The target was the GGDEF domain-containing protein from Halanaerobium saccharolyticum.

Target sequence: MPENLNTEINNFFQADITDNPADILESNKLCRGETFECGPMTFSSIYSLEKRRSKRNNKDIYLVHLKINGTPSPDKLTKAEKILRNTVNKNLRENDVITRWKPRYYLILLVDIVPAVVDKILKRIRNIYNDNFPPAETSISYSYQKI

Starting minibinder sequence: SEFLRAIFEEVVPDEELRAKLQPNFDFFMRILEEDGGEDDLSEEDLELFMIFLVFSILEAYLKDGYMSEEELEAFLESAAEELQ

This is the structural model for those sequences.
């Protein structure tokens, strides 16, 4: 998380800190958390665990499919995948999970998320990723499903 | 909890590997804490923890080159035969 962004958030909330303690905690968590990245086997075990627990706790979880489109050179693809993972880490929470299922193809598990917010978050990630590259070179697309 | 930490330390006695897997263990514990019921572990929750831990170990070995994908497949096939 950029240091000047943290400073702006902290200054804003120090002016109203007693009014919005939950918002301060959520903002700090988003600024400090990194999305959990793991391999496909570990991801599959987390998926099974979270699916079982979502039924027990009546919480919504989403499985997201992200695909890197385009034909960048191998060196540019490595950089593009790094940018995607970094963008995800900066925009998702520490309890969300990402795995590289196979080249160019990522799965994300969104846990305990408000359904109305899912598409907004994914659009933000796509827009940030796409702003890093000429559109003809590479882009991402996504789909998601409630589990 | 102290119970799951003891299991983690028993299954992963090597301190270097345990340090690499600490983020995975911490993530699992954080999931349990968000449910507010980490002390109410069902037998199924424990089974899922063990599967999670085993997969975390295997993927760490694959990443570090200590185990090939062929060696992993052979290990899983051997484990499946013992369950028969």

All structures and outcomes here are computed predictions, and none has been checked by experiment.

## Trial 1: Arg30

Swapping the binder's arginine 30 to aspartate was predicted to weaken binding. From helix 2, Arg30 had lain against the target's Glu94 and hydrogen bonded to its backbone and to neighboring Asn95. Aspartate made no lasting contact, probably because it is too short and cannot donate those bonds. The starting design remained the current lead.

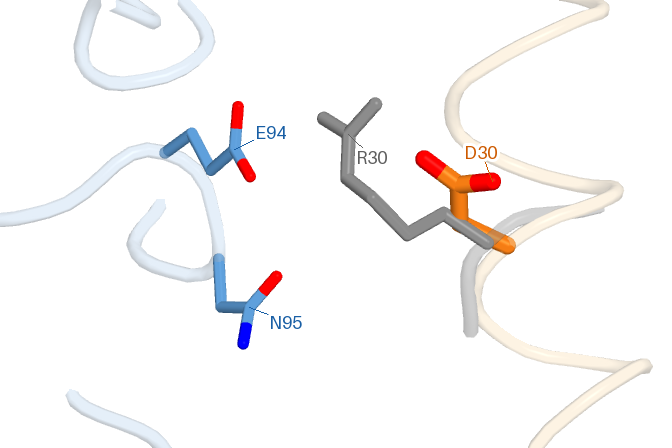
Arginine 30 to aspartate near Glu94 and Asn95, with the old side chain gray, the new one orange and target residues blue. Throughout, dashed lines are the polar contacts of just the one model drawn; a bond that most other predictions lack is treated as absent in the text.

## Trial 2: Glu44

With glutamate 44 to tyrosine, in helix 3, the design ranked lower and was dropped. Tyrosine still touched the target's Arg52 but could not keep glutamate's salt bridge to it. The binder shifted, reaching target residues Asn4, Leu5, Ile9 and Phe13 while its Glu59 lost a hydrogen bond to Gly39. The added packing apparently did not repay those losses.

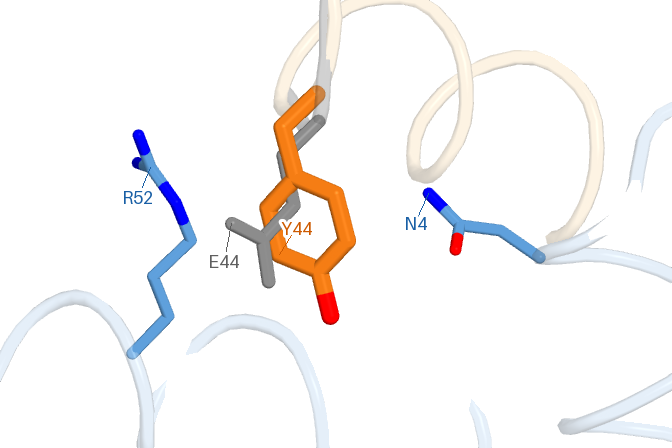
Glutamate 44 to tyrosine near target Asn4 and Arg52, with the old binder overlaid on the new pose.

## Trial 3: Arg30

The calculation disfavored arginine 30 to glutamate, leaving the current lead unchanged. Although longer than aspartate, glutamate also failed to engage the target's Glu94 and Asn95, and the binder's Ser42 and Asp45 lost links to Arg52 and Arg56, respectively. Arginine's hydrogen bond donors, as well as its reach, seemed to matter.

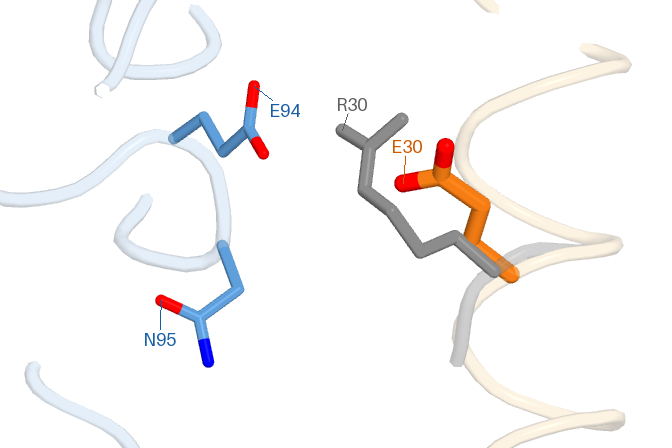
Arginine 30 to glutamate near target Glu94 and Asn95.

## Trial 4: Pro23 and Asp45

Combining proline 23 to aspartate with aspartate 45 to tyrosine made the design far less likely to bind, by the model, and both were discarded. Pro23 had only grazed the target's Phe36, whereas Asp45 had formed salt bridges with Arg52 and Arg56. Losing those was a plausible cause, but the model could not place this binder reliably, and neither swap was tried alone.

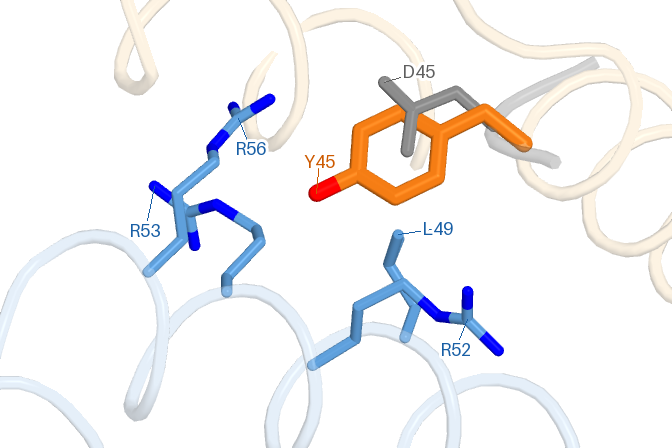
Aspartate 45 to tyrosine near target Leu49, Arg52, Arg53 and Arg56.

## Trial 5: Glu59

Swapping glutamate 59 to aspartate was predicted to strengthen binding, and this design became the current lead. The shorter helix 3 side chain kept hydrogen bonds to the target's Thr42 and to the backbone of Met41 and Thr42, giving up the one to Gly39. As the pose shifted, the binder's Ser56 gained a bond to Thr42 and its Leu72 left Met41.

These target residues lie at the start of a helix, where exposed backbone NH groups suit a carboxylate. Aspartate may have satisfied them with less flexibility and a better-seated helix 3.

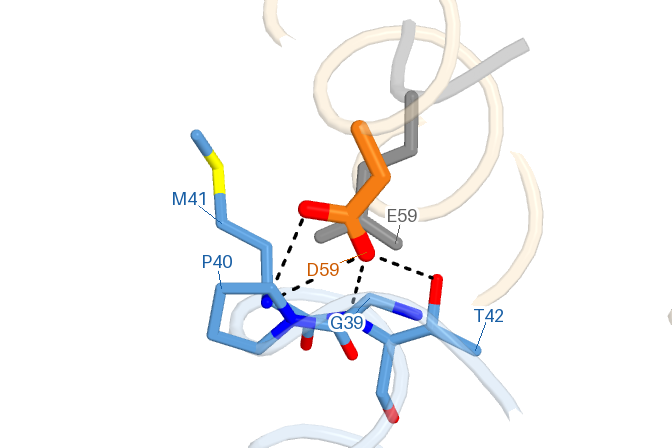
Glutamate 59 to aspartate near target Gly39, Pro40, Met41 and Thr42.

## Trial 6: Phe28 and Phe55

Phenylalanine 28 to tyrosine together with phenylalanine 55 to asparagine ranked higher, and both swaps joined Asp59 in the current lead. Tyr28 rested on the target's Leu49 as phenylalanine had. Asn55 kept the packing against Met41 and added hydrogen bonds to its backbone and to Ser45, though the binder's Phe52 lost touch with Ile46. An amide can satisfy polar groups that a phenyl ring only covers, which could explain the gain, but the swaps were never separated.

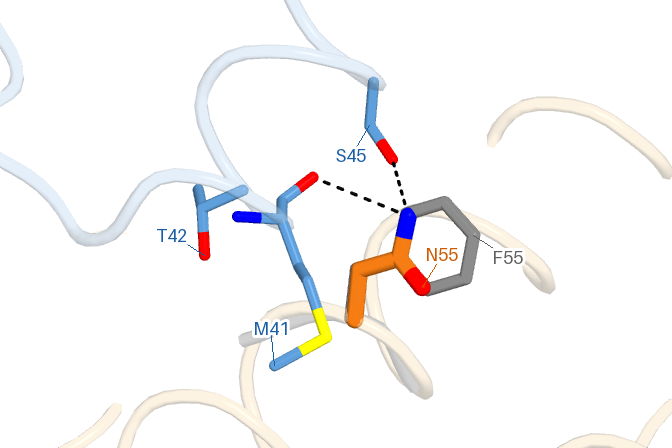
Phenylalanine 55 to asparagine near target Met41, Thr42 and Ser45.

## Trial 7: Leu58

Leucine 58 to alanine left the ranking about the same and was not kept. Even alanine reached the target's Met41, suggesting that bulk was unnecessary at this helix 3 position. The binder's Phe52 regained Ile46, while its Leu62 came off Met41.

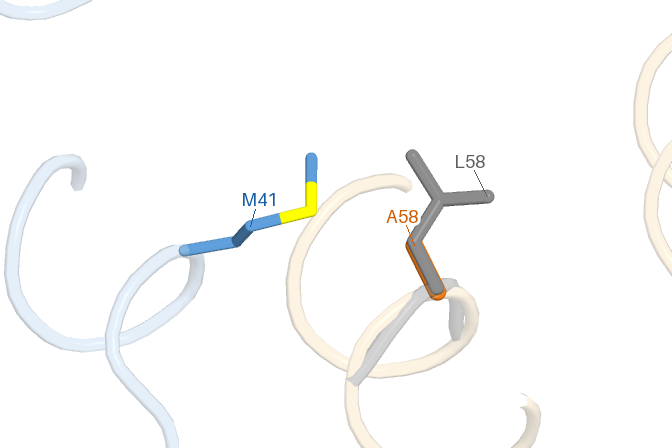
Leucine 58 to alanine near target Met41.

## Trial 8: Phe27 and Ile31

The pairing of phenylalanine 27 to histidine and isoleucine 31 to leucine, both in helix 2, was strongly disfavored by the calculation and set aside. The pose moved, and His27 kept the target's Phe36 and Asn95 but lost hydrophobic Ile46 and Val97. Leu31 retained isoleucine's contacts with Leu49, Glu50 and Arg53, adding a backbone hydrogen bond to Arg53. This trial alone could not assign the drop to either swap.

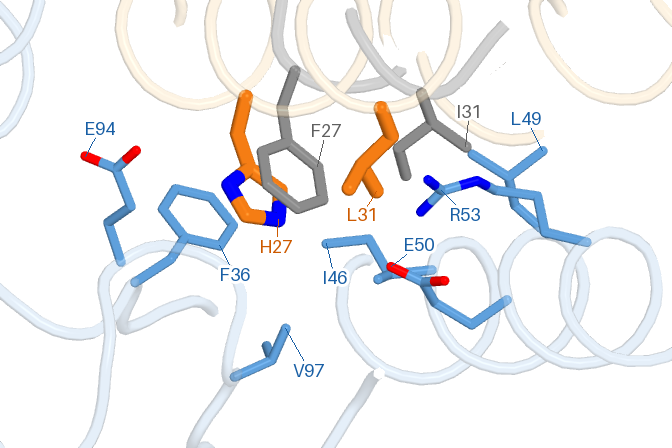
Phenylalanine 27 to histidine and isoleucine 31 to leucine near target Phe36, Ile46, Leu49, Glu50, Arg53 and Val97.

## Trial 9: Phe27

On its own, phenylalanine 27 to histidine had little effect on predicted binding, so the current lead stood. The ring still met the target's Phe36, Ile46 and Asn95, missing only Val97. The large drop in trial 8 therefore seemed to depend on Leu31, alone or in combination with His27.

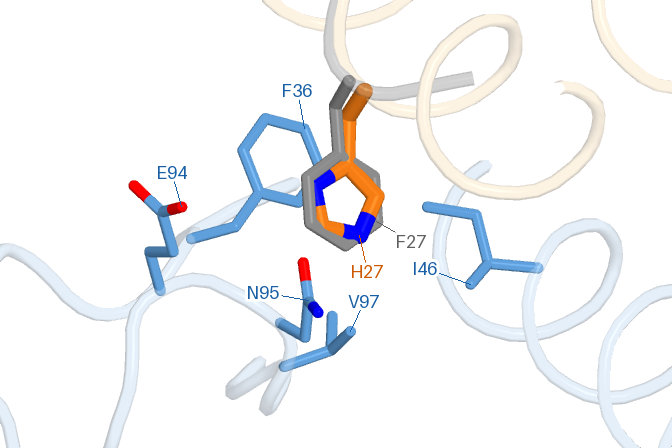
Phenylalanine 27 to histidine near target Phe36, Ile46, Asn95 and Val97.

## Trial 10: Asp59

After aspartate 59 to glycine, the design ranked far lower and was abandoned. Without a side chain, the position lost its hydrogen bonds to the target's Met41 and Thr42 and merely brushed Met41. The binder shifted, and its Asp45 recovered a salt bridge to Arg56. The carboxylate at 59 appeared to be a major anchor, although glycine may also have loosened the helix.

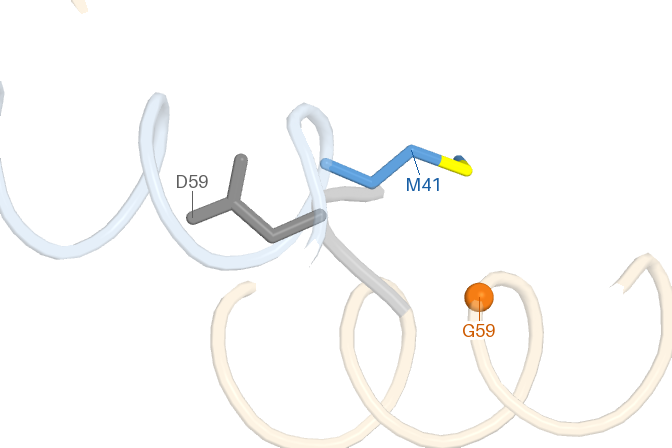
Aspartate 59 to glycine near target Met41, with the old binder overlaid on the new pose.

## Trial 11: Arg30 and Asp59

Arginine 30 to serine plus aspartate 59 to glutamate was less likely to bind, by the model, and neither was retained. Ser30 lost the links to the target's Glu94 and Asn95, like the earlier replacements but without a negative charge. Glu59 made the same contacts as aspartate around Met41 and Thr42. Given trials 1, 3 and 5, either swap could have contributed.

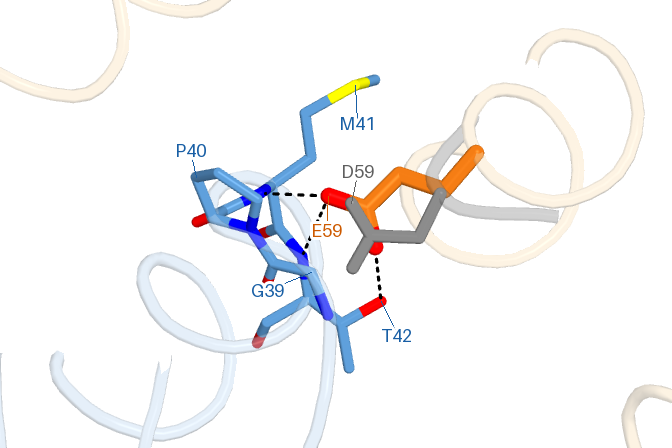
Aspartate 59 to glutamate near target Gly39, Pro40, Met41 and Thr42, with the old binder overlaid on the new pose.

## Trial 12: Ile51

The calculation was essentially indifferent to isoleucine 51 to glutamate, which was not adopted. Both side chains only skimmed the target's Ser45, so this helix 3 position was probably peripheral enough to tolerate a charge.

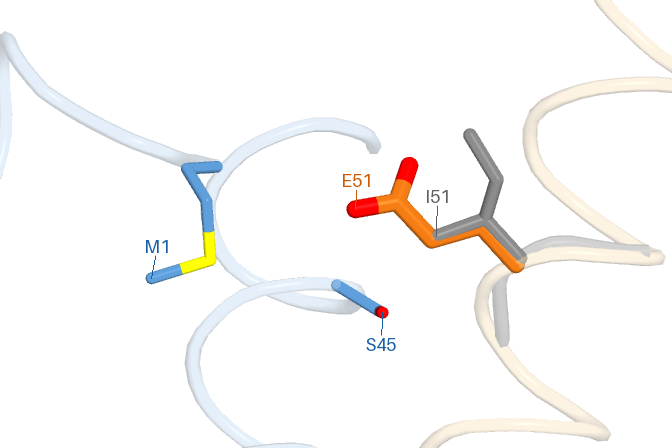
Isoleucine 51 to glutamate near target Met1 and Ser45.

## Trial 13: Glu16 and Ile31

Glutamate 16 to alanine with isoleucine 31 to leucine was predicted to weaken binding, and the current lead stayed. Position 16 had no consistent target contact either way. In a shifted pose, Leu31 held on to the target's Arg53 but lost Leu49 and Glu50. Both Leu31 designs had moved and ranked lower, suggesting that isoleucine's branching seated helix 2 better, though leucine was never tried alone.

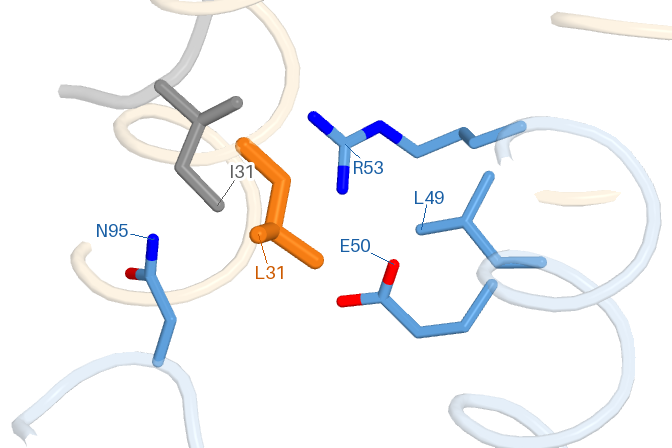
Isoleucine 31 to leucine near target Leu49, Glu50, Arg53 and Asn95, with the old binder overlaid on the new pose.

## Trial 14: Asp35 and Leu62

A design carrying aspartate 35 to tyrosine and leucine 62 to isoleucine ranked about level with the current lead and did not replace it. Tyr35 gave up a salt bridge to the target's Arg53 and a hydrogen bond to Asn57, but lay against both and bonded to Glu50, perhaps an even trade. The binder's Glu34 also lost its bridge to Arg53. Ile62 scarcely reached Met41, but that contact had already vanished in other neutral trials.

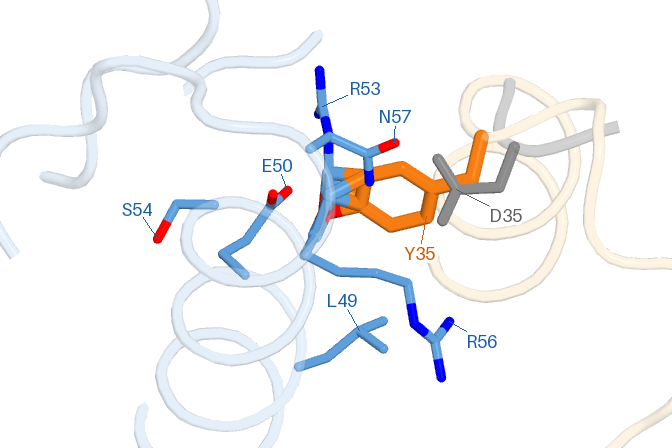
Aspartate 35 to tyrosine near target Glu50, Arg53 and Asn57.

## Trial 15: Leu72

Leucine 72 to valine, in helix 4, was neither favored nor disfavored, and was left out. Valine picked up a contact with the target's Met41 as the binder's Leu62 lost one, so one minor contact may simply have replaced another.

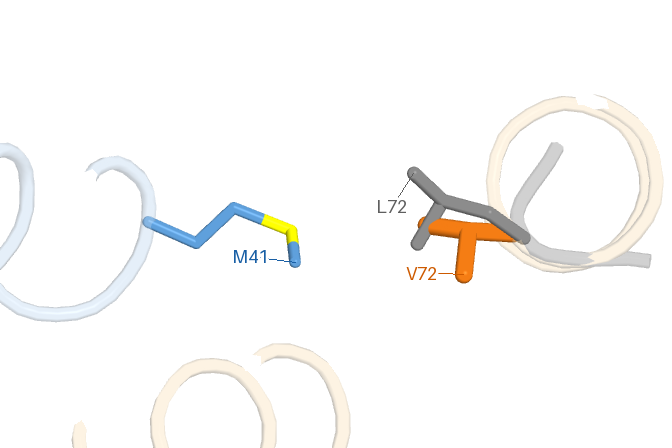
Leucine 72 to valine near target Met41, with the old binder overlaid on the new pose.

## Trial 16: Phe27

Phenylalanine 27 to leucine ranked lower and was not carried forward. Leucine touched the target's Phe36 and Ile46 but missed Val97 and Asn95. Since histidine had kept Asn95 and held its rank, a flat ring spanning the site seemed more useful than hydrophobicity alone.

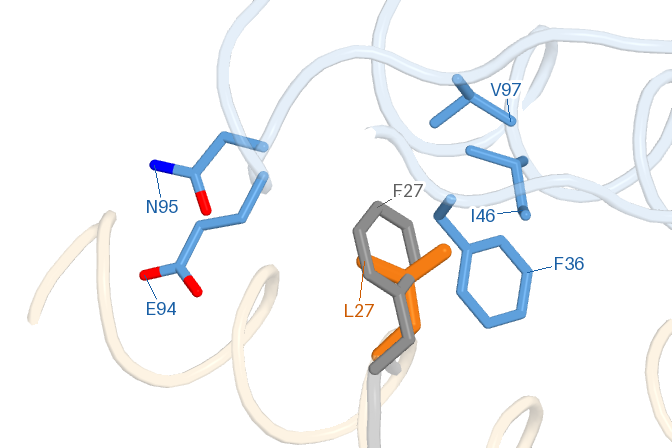
Phenylalanine 27 to leucine near target Phe36, Ile46, Asn95 and Val97.

## What this target wants

The best design came from trial 6, carrying Tyr28, Asn55 and Asp59. It ranked far higher than the start, with a confidently predicted interface.

Final sequence: SEFLRAIFEEVVPDEELRAKLQPNFDFYMRILEEDGGEDDLSEEDLELFMIFLVNSILDAYLKDGYMSEEELEAFLESAAEELQ

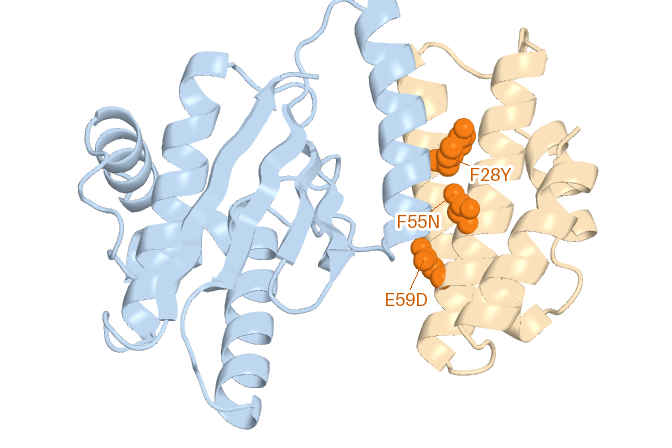
The final complex, with the target pale blue, the binder pale orange and side chains changed from the start as orange spheres.

On binder helix 3, the predictions favor a short carboxylate at 59 against the target's Met41 and Thr42. They also favor Asn55, bonding to Met41 and Ser45, when paired with Tyr28 on Leu49. Acidic residues at 44 and 45 suit the target's Arg52.

On helix 2, they favor a ring at 27 across the target's Phe36, Ile46 and Asn95, arginine at 30 reaching Glu94 and Asn95, and isoleucine at 31 against Leu49, Glu50 and Arg53.

Binder positions 35, 51, 58, 62 and 72 tolerated the swaps tried. The predictions argue against glycine at 59, replacing Arg30, leucine at 27 and tyrosine at 44. On evidence from paired swaps only, leucine at 31 and tyrosine at 45 also look best avoided.